Designing a nanobody against a Brevibacillus MarR family regulator

This site on a MarR family winged helix-turn-helix transcriptional regulator from Brevibacillus poses a mixed chemical problem. Helical leucine, methionine and alanine side chains offer a greasy surface, but acids, amides and basic residues lie close by. A binder has to cover the nonpolar patch without stranding those polar groups. All structures here are computed, and so is every judgment of whether a change helps, harms or maintains binding; nothing is measured.

Target sequence: MPFPSDVLLAISKRMTDSSWEILQILKSKESLAILDLMALSQLKQSKFSTELARLDGAALIEQQKDPKDNRRIFVSINENGLAIMSYRS

Starting nanobody (VHH) sequence: QVQLQESGGGSVQAGGSLKLSCAASGRTFSTGAMGWFRQAPGQDREFVATILSSGDLYYADSVKGRFTISRDNAKNTGYLQMNSLKPEDTAVYYCAADVGDRDDGGPLGMYWGQGTQVTVSS

Predicted starting complex, target first:
């Protein structure tokens, strides 16, 4: 169940253009390894790390282990991340 | 455990070419993403080229048409062919691979090489 709309609205006001772009990439793909996501974002390492932490801290994304190799971690958009996309102004 | 070793860096005049190699030891990483990043003095490390996990090739806009990434899975080695080099390509070039969890890893929890210097003079 996604967050209430007032919570999503408050989080949306704290998003940056880069935060929205990362979410858009994840919406377009099922899940991505960190290297794939960073490459597609075209962000420099420090900016990418900051924005990924922002999305994770807001509970808009999940990190999941690869079922075939539990030493690989994939990032995916969750239901809150999907829901917040409609709040992008 | 994967260890990455870059080679092939050096000094070249603008317009020249270099080919970088990234030899992996330990586990093979033929199924994961691998790529090249670079760090110029005083700058943050930036994306250059990646063989995505899908197998697709993806390049930074600044290097498209000049750089070609490839991988030889039999040799467990990745390559970056750099043509038409410009002074702004001067940087330390790092190989990176996304081959699993790390207890304590480099930036973003990926395996990174030690880097190889590329210097392009005008």

Numbering is sequential along each chain and follows no antibody scheme. Substitutions are always in the binder, and each candidate is compared with the baseline, the best design so far, which changes only where stated.

With D98G + G100E, predicted binding is greatly reduced. In the baseline, CDR3 Asp98 hydrogen-bonds to the backbone of target Ile34 and rests against Leu35, while binder Gly100 pairs backbones with target Arg71. Glycine removes the carboxylate and glutamate adds bulk and charge, but the candidate has no reliable pose, and either change could be responsible.

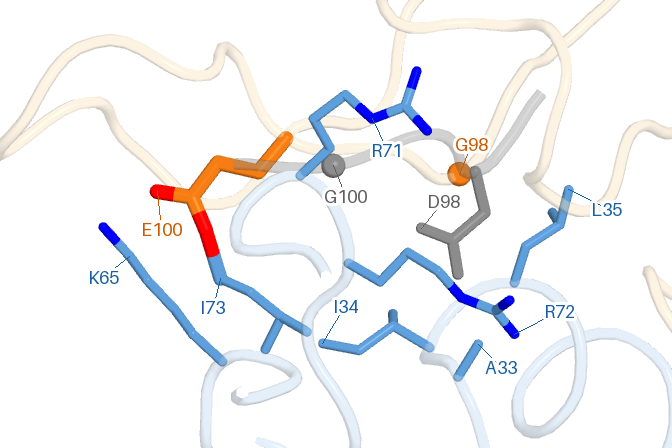
D98G + G100E near target Ile34, Leu35 and Arg71, with old side chains gray, new ones orange and target residues blue. Throughout, dashed lines are the polar contacts of just the one model drawn; only those that persist from model to model count as bonds in the text.

T31P + Y58F leaves predicted binding essentially unchanged. CDR1 position 31 only grazes target Arg72 with either residue. In CDR2, Phe58 keeps the tyrosine's packing against target Ala39, Leu40 and Gln42 but gives up its hydrogen bond to Gln42, which suggests that the hydroxyl is dispensable.

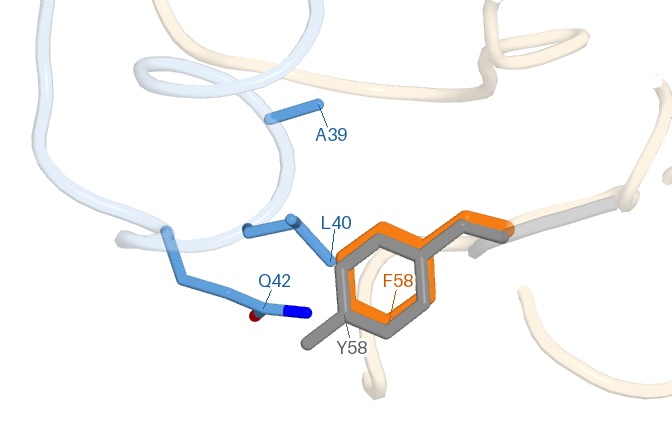
Y58F beside target Ala39, Leu40 and Gln42.

A96L + D98N scores far below the baseline. Both original CDR3 residues meet target Leu35, Ala96 only lightly. Leucine needs more room, and asparagine keeps aspartate's shape without its charge. No dependable pose emerges to separate crowding from the loss of the acid.

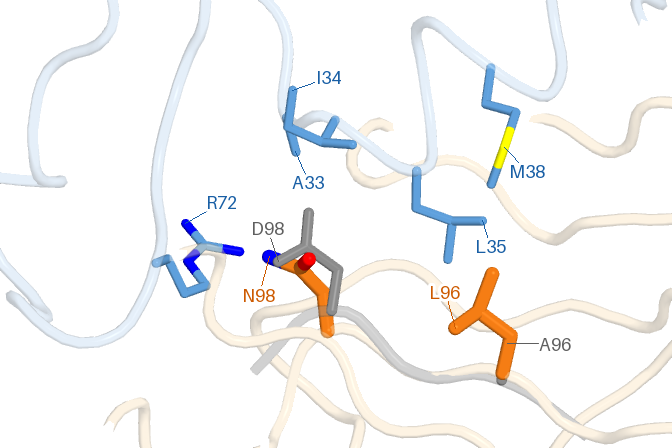
A96L + D98N near target Ile34, Leu35 and Met38.

For D101Q, computed binding holds about level. Glutamine in CDR3 lies against target Arg71 as aspartate does, although the backbone hydrogen bond to it is lost, as is the bond from binder Ser53 to target Arg72. A negative charge appears unnecessary at position 101.

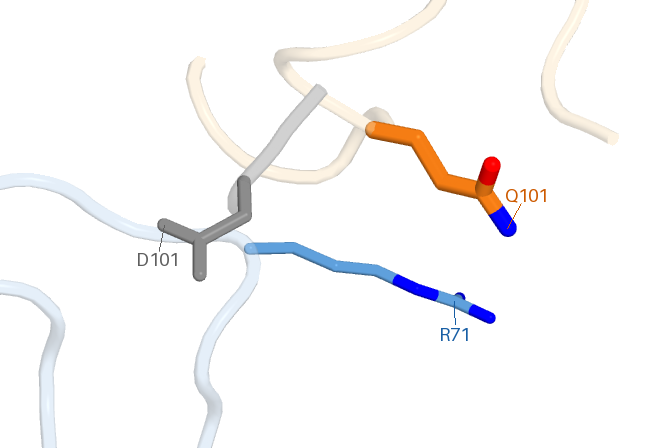
D101Q beside target Arg71, with the old binder laid onto the new pose.

L108P is computed to be favorable, and it becomes the baseline. CDR3 Leu108 packs against target Met38, Phe48 and Ser49, whereas Pro108 meets Arg71 and Ile73. Backbone pairing with target Arg71 passes from binder Gly100 and Asp101 to Gly109. Proline restricts the backbone, so it may favor a different placement of this loop, with its nonpolar ring against the isoleucine.

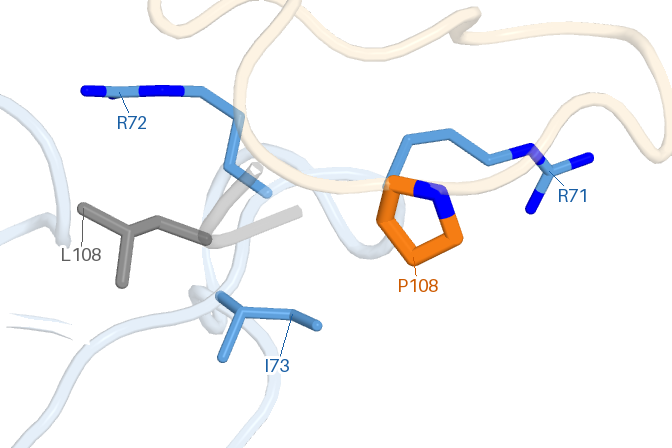
L108P with target Arg71, Arg72 and Ile73, the old binder laid onto the new pose.

With L52W, predicted affinity falls sharply. CDR2 Leu52 sits against target Asp36, which neighboring binder Ser53 holds by hydrogen bonds. The candidate has no trustworthy pose; a plausible reading is that the indole is too large for this polar contact.

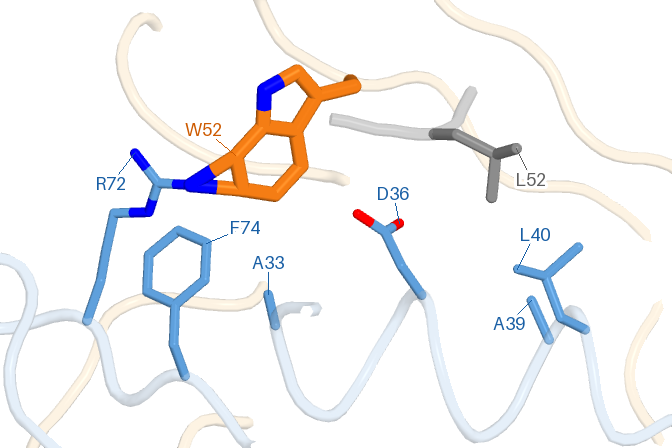
L52W near target Asp36, Ala39 and Leu40.

D98Y + G109S sends computed binding far down. In the current baseline, binder Asp98 touches target Leu35 and forms a salt bridge with Arg72, while Gly109 pairs with the Arg71 backbone. The candidate docks differently and keeps neither polar link: Tyr98 lies on target Met38 and Ala39, and Ser109 merely brushes Leu35, Met38 and Gln45.

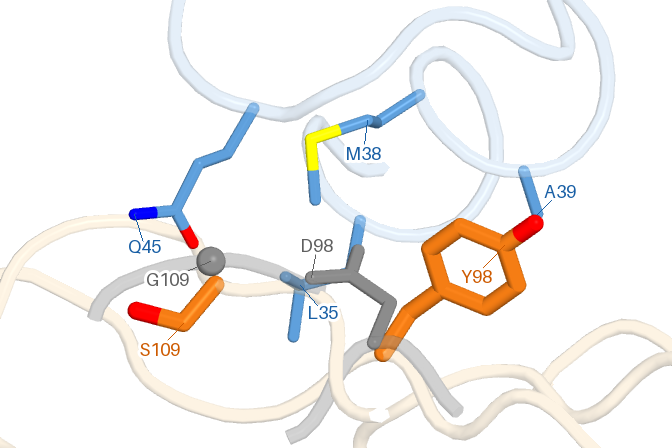
D98Y + G109S with target Leu35, Met38, Ala39 and Gln45, the old binder laid onto the new pose.

G32Y + G100L is computed to be strongly unfavorable, and yields no reliable pose. CDR1 Gly32 skims target Arg72, and CDR3 Gly100 skims Asp69, Arg71 and Arg72. Large side chains may not fit beside this charged loop, or the binder may need glycine's flexibility at either position.

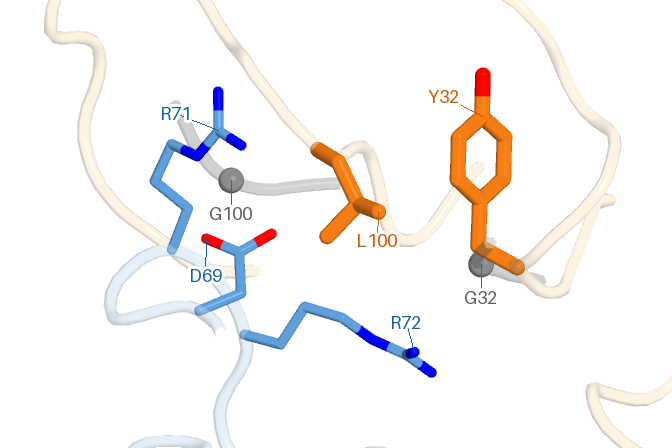
G32Y + G100L near target Asp69, Arg71 and Arg72.

D98Y alone scores far below the baseline, with no convincing pose. Tyrosine cannot reproduce the aspartate's salt bridge to target Arg72, and it puts a large ring beside Leu35. This substitution is enough for a large predicted loss without G109S, though charge and size remain entangled.

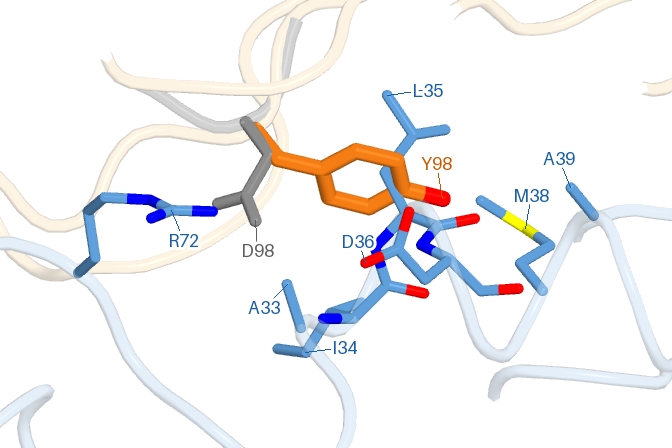
D98Y near target Leu35 and Arg72, with the variant laid onto the earlier design's pose.

For T50Y, predicted binding is heavily reduced. CDR2 Thr50 packs directly against Ala39 on the target helix. Alanine lets a partner come close, so tyrosine may hold the surfaces apart, although the pose is too uncertain to show this.

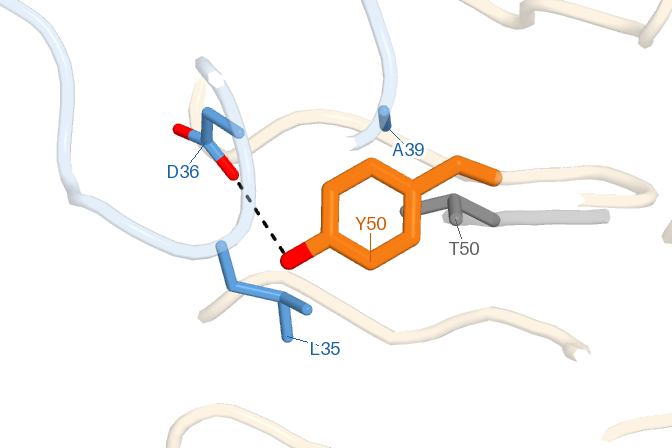
T50Y near target Leu35, Asp36 and Ala39.

M110R makes computed binding go down steeply. CDR3 Met110 covers target Ile34, Leu35 and Met38, a wholly nonpolar group. No credible pose is found with arginine, probably because its charge would shed water here without gaining a partner.

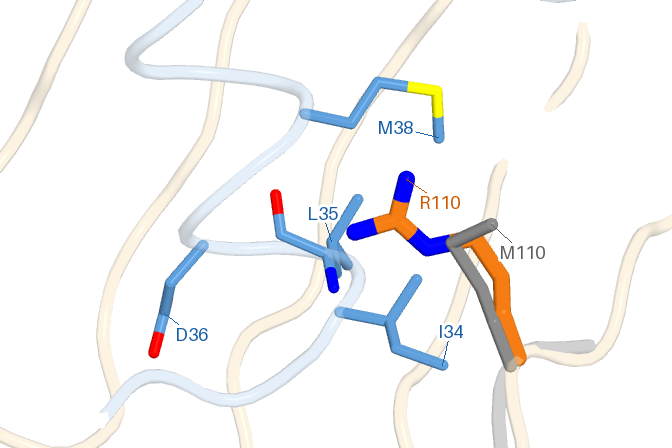
M110R near target Ile34, Leu35 and Met38, with the variant laid onto the earlier design's pose.

With Y58L + G106N, predicted affinity rises, and both substitutions join L108P in the baseline. Leu58 keeps the packing on target Ala39 and Leu40 but leaves Gln42. In CDR3, Gly106 grazes target Arg71, while Asn106 has no lasting target contact. The hydrogen bonds from binder Ser53 to target Arg72 and from Gly109 to Arg71 disappear, and binder Asp98 comes near the like charge of target Asp36. These contacts do not explain the gain, and neither substitution can be credited alone.

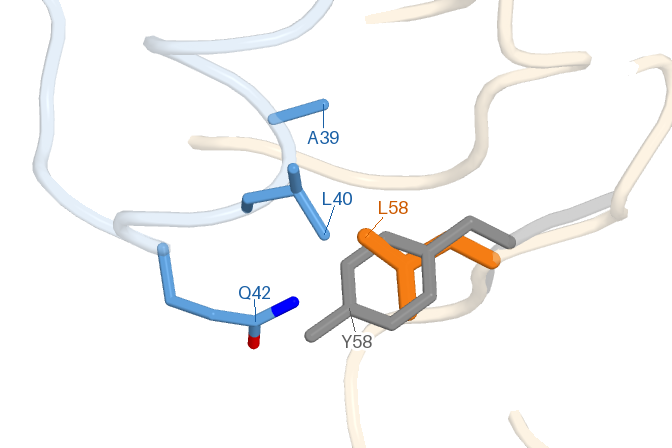
Y58L beside target Ala39, Leu40 and Gln42.

T28D + D98Y scores far below this baseline and has no dependable pose. CDR1 Thr28 makes no persistent target contact, whereas Asp98 packs on target Ala33 and Leu35 and pairs with Arg72. Given its earlier result alone, D98Y is the likelier cause.

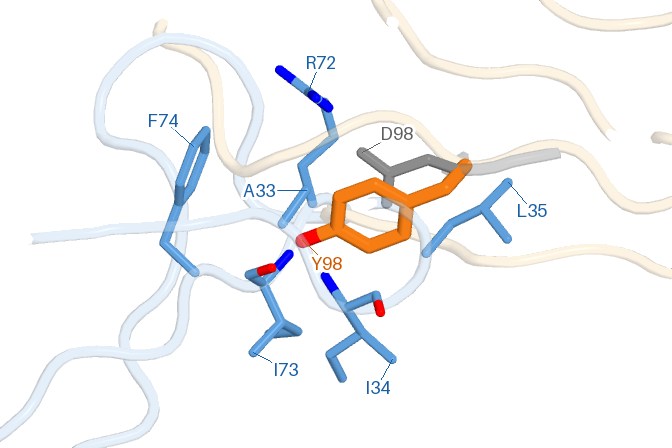
D98Y near target Ala33, Leu35 and Arg72, with the variant laid onto the earlier design's pose.

Under M110Y, predicted binding is about the same. Tyrosine covers target Ile34, Leu35 and Met38 just as methionine does. Elsewhere, binder Ser53 regains its bond to target Arg72, and binder Arg27 loses a salt bridge to target Asp69. Set beside M110R, this suggests that the patch accepts different shapes if they are uncharged and largely nonpolar.

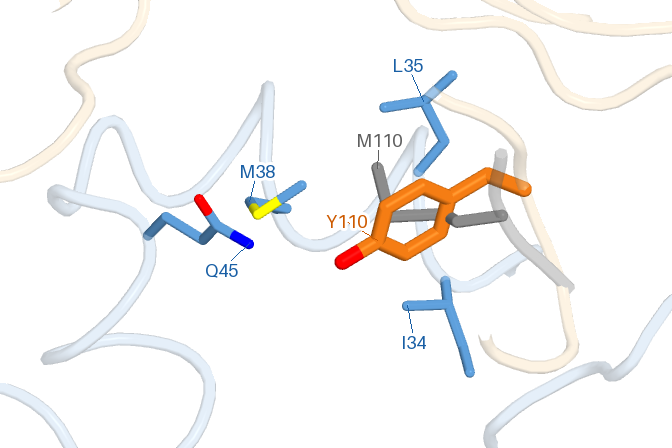
M110Y with target Ile34, Leu35, Met38 and Gln45.

T31Y scores level with the baseline. Where threonine only brushes target Arg72, tyrosine packs against Asp69 and Arg72 and hydrogen-bonds to Asp69. Binder Arg27 meanwhile loses its salt bridge to that aspartate, so the new contact may simply replace an existing one.

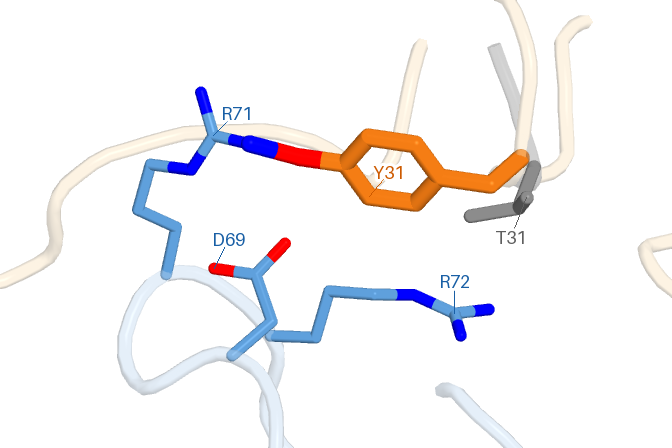
T31Y with target Asp69, Arg71 and Arg72.

D98Y, now alone on the baseline carrying Leu58 and Asn106, is computed to be highly unfavorable and gives no reliable pose. Removing the acid should relieve any repulsion from target Asp36, but that apparently cannot offset losing the Arg72 salt bridge or adding bulk near Ala33 and Leu35.

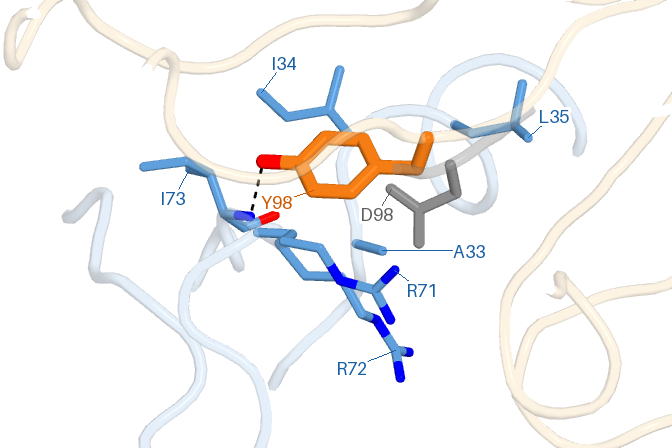
D98Y near target Ala33, Leu35 and Arg72.

With D101W, predicted affinity falls. Asp101 now hardly reaches target Arg71, while tryptophan packs on Asn70, Arg71 and Ile73 and pairs backbones with Arg71. Binder Ser53 and Asp98 also gain hydrogen bonds, to target Arg72 and the Leu35 backbone respectively. The richer contacts do not account for the decline.

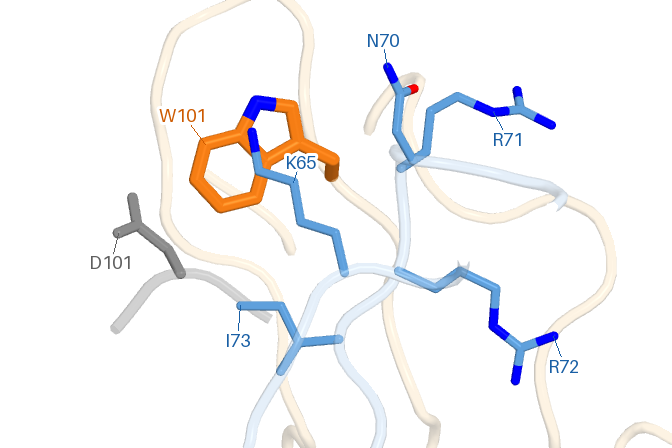
D101W with target Asn70, Arg71 and Ile73, the old binder laid onto the new pose.

For L58Y + D98Y, predicted binding is much reduced, and no trustworthy pose appears. The pair restores the original tyrosine where Leu58 meets target Ala39 and Leu40, and removes the acid that pairs with target Arg72. Earlier baselines accommodate Tyr58, so D98Y probably dominates.

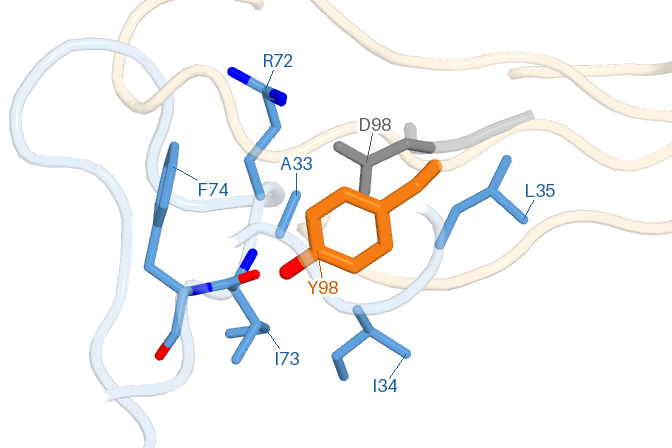
D98Y near target Ala33, Leu35 and Arg72, with the variant laid onto the earlier design's pose.

The best design overall carries Y58L + G106N + L108P. It scores far above the starting nanobody, and its predicted interface is moderately confident.

Final sequence: QVQLQESGGGSVQAGGSLKLSCAASGRTFSTGAMGWFRQAPGQDREFVATILSSGDLLYADSVKGRFTISRDNAKNTGYLQMNSLKPEDTAVYYCAADVGDRDDGNPPGMYWGQGTQVTVSS

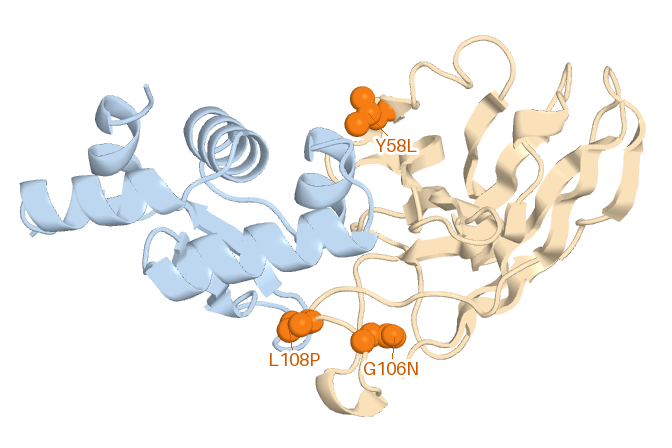
The final complex, with the target pale blue, the binder pale orange and side chains that differ from the start as orange spheres.

The predictions favor nonpolar cover for target Ile34, Leu35, Met38, Ala39 and Leu40. Binder Ala33, Phe37, Phe47 and Ala96 contribute, along with methionine or tyrosine at 110 and compact residues at 50 and 52. Position 58 accepts leucine or an aromatic ring, with leucine in the best design. Proline is favored over leucine at 108, where it meets target Ile73.

Among polar contacts, the predictions favor keeping binder Asp98 opposite target Arg72, since every candidate that replaces it scores far lower. Binder Ser53 bonds to target Asp36, and framework Asp44, Arg45 and Glu46 engage target Lys44, Gln45 and Ser46, though no substitution tests these. The changes to avoid are large aromatics at 50, 52 and 98, arginine at 110, and bulk at 32 and 100 together. Extra aromatic contact with the target loop from Asp69 to Arg72 brings no predicted gain from position 31 and a predicted loss from position 101.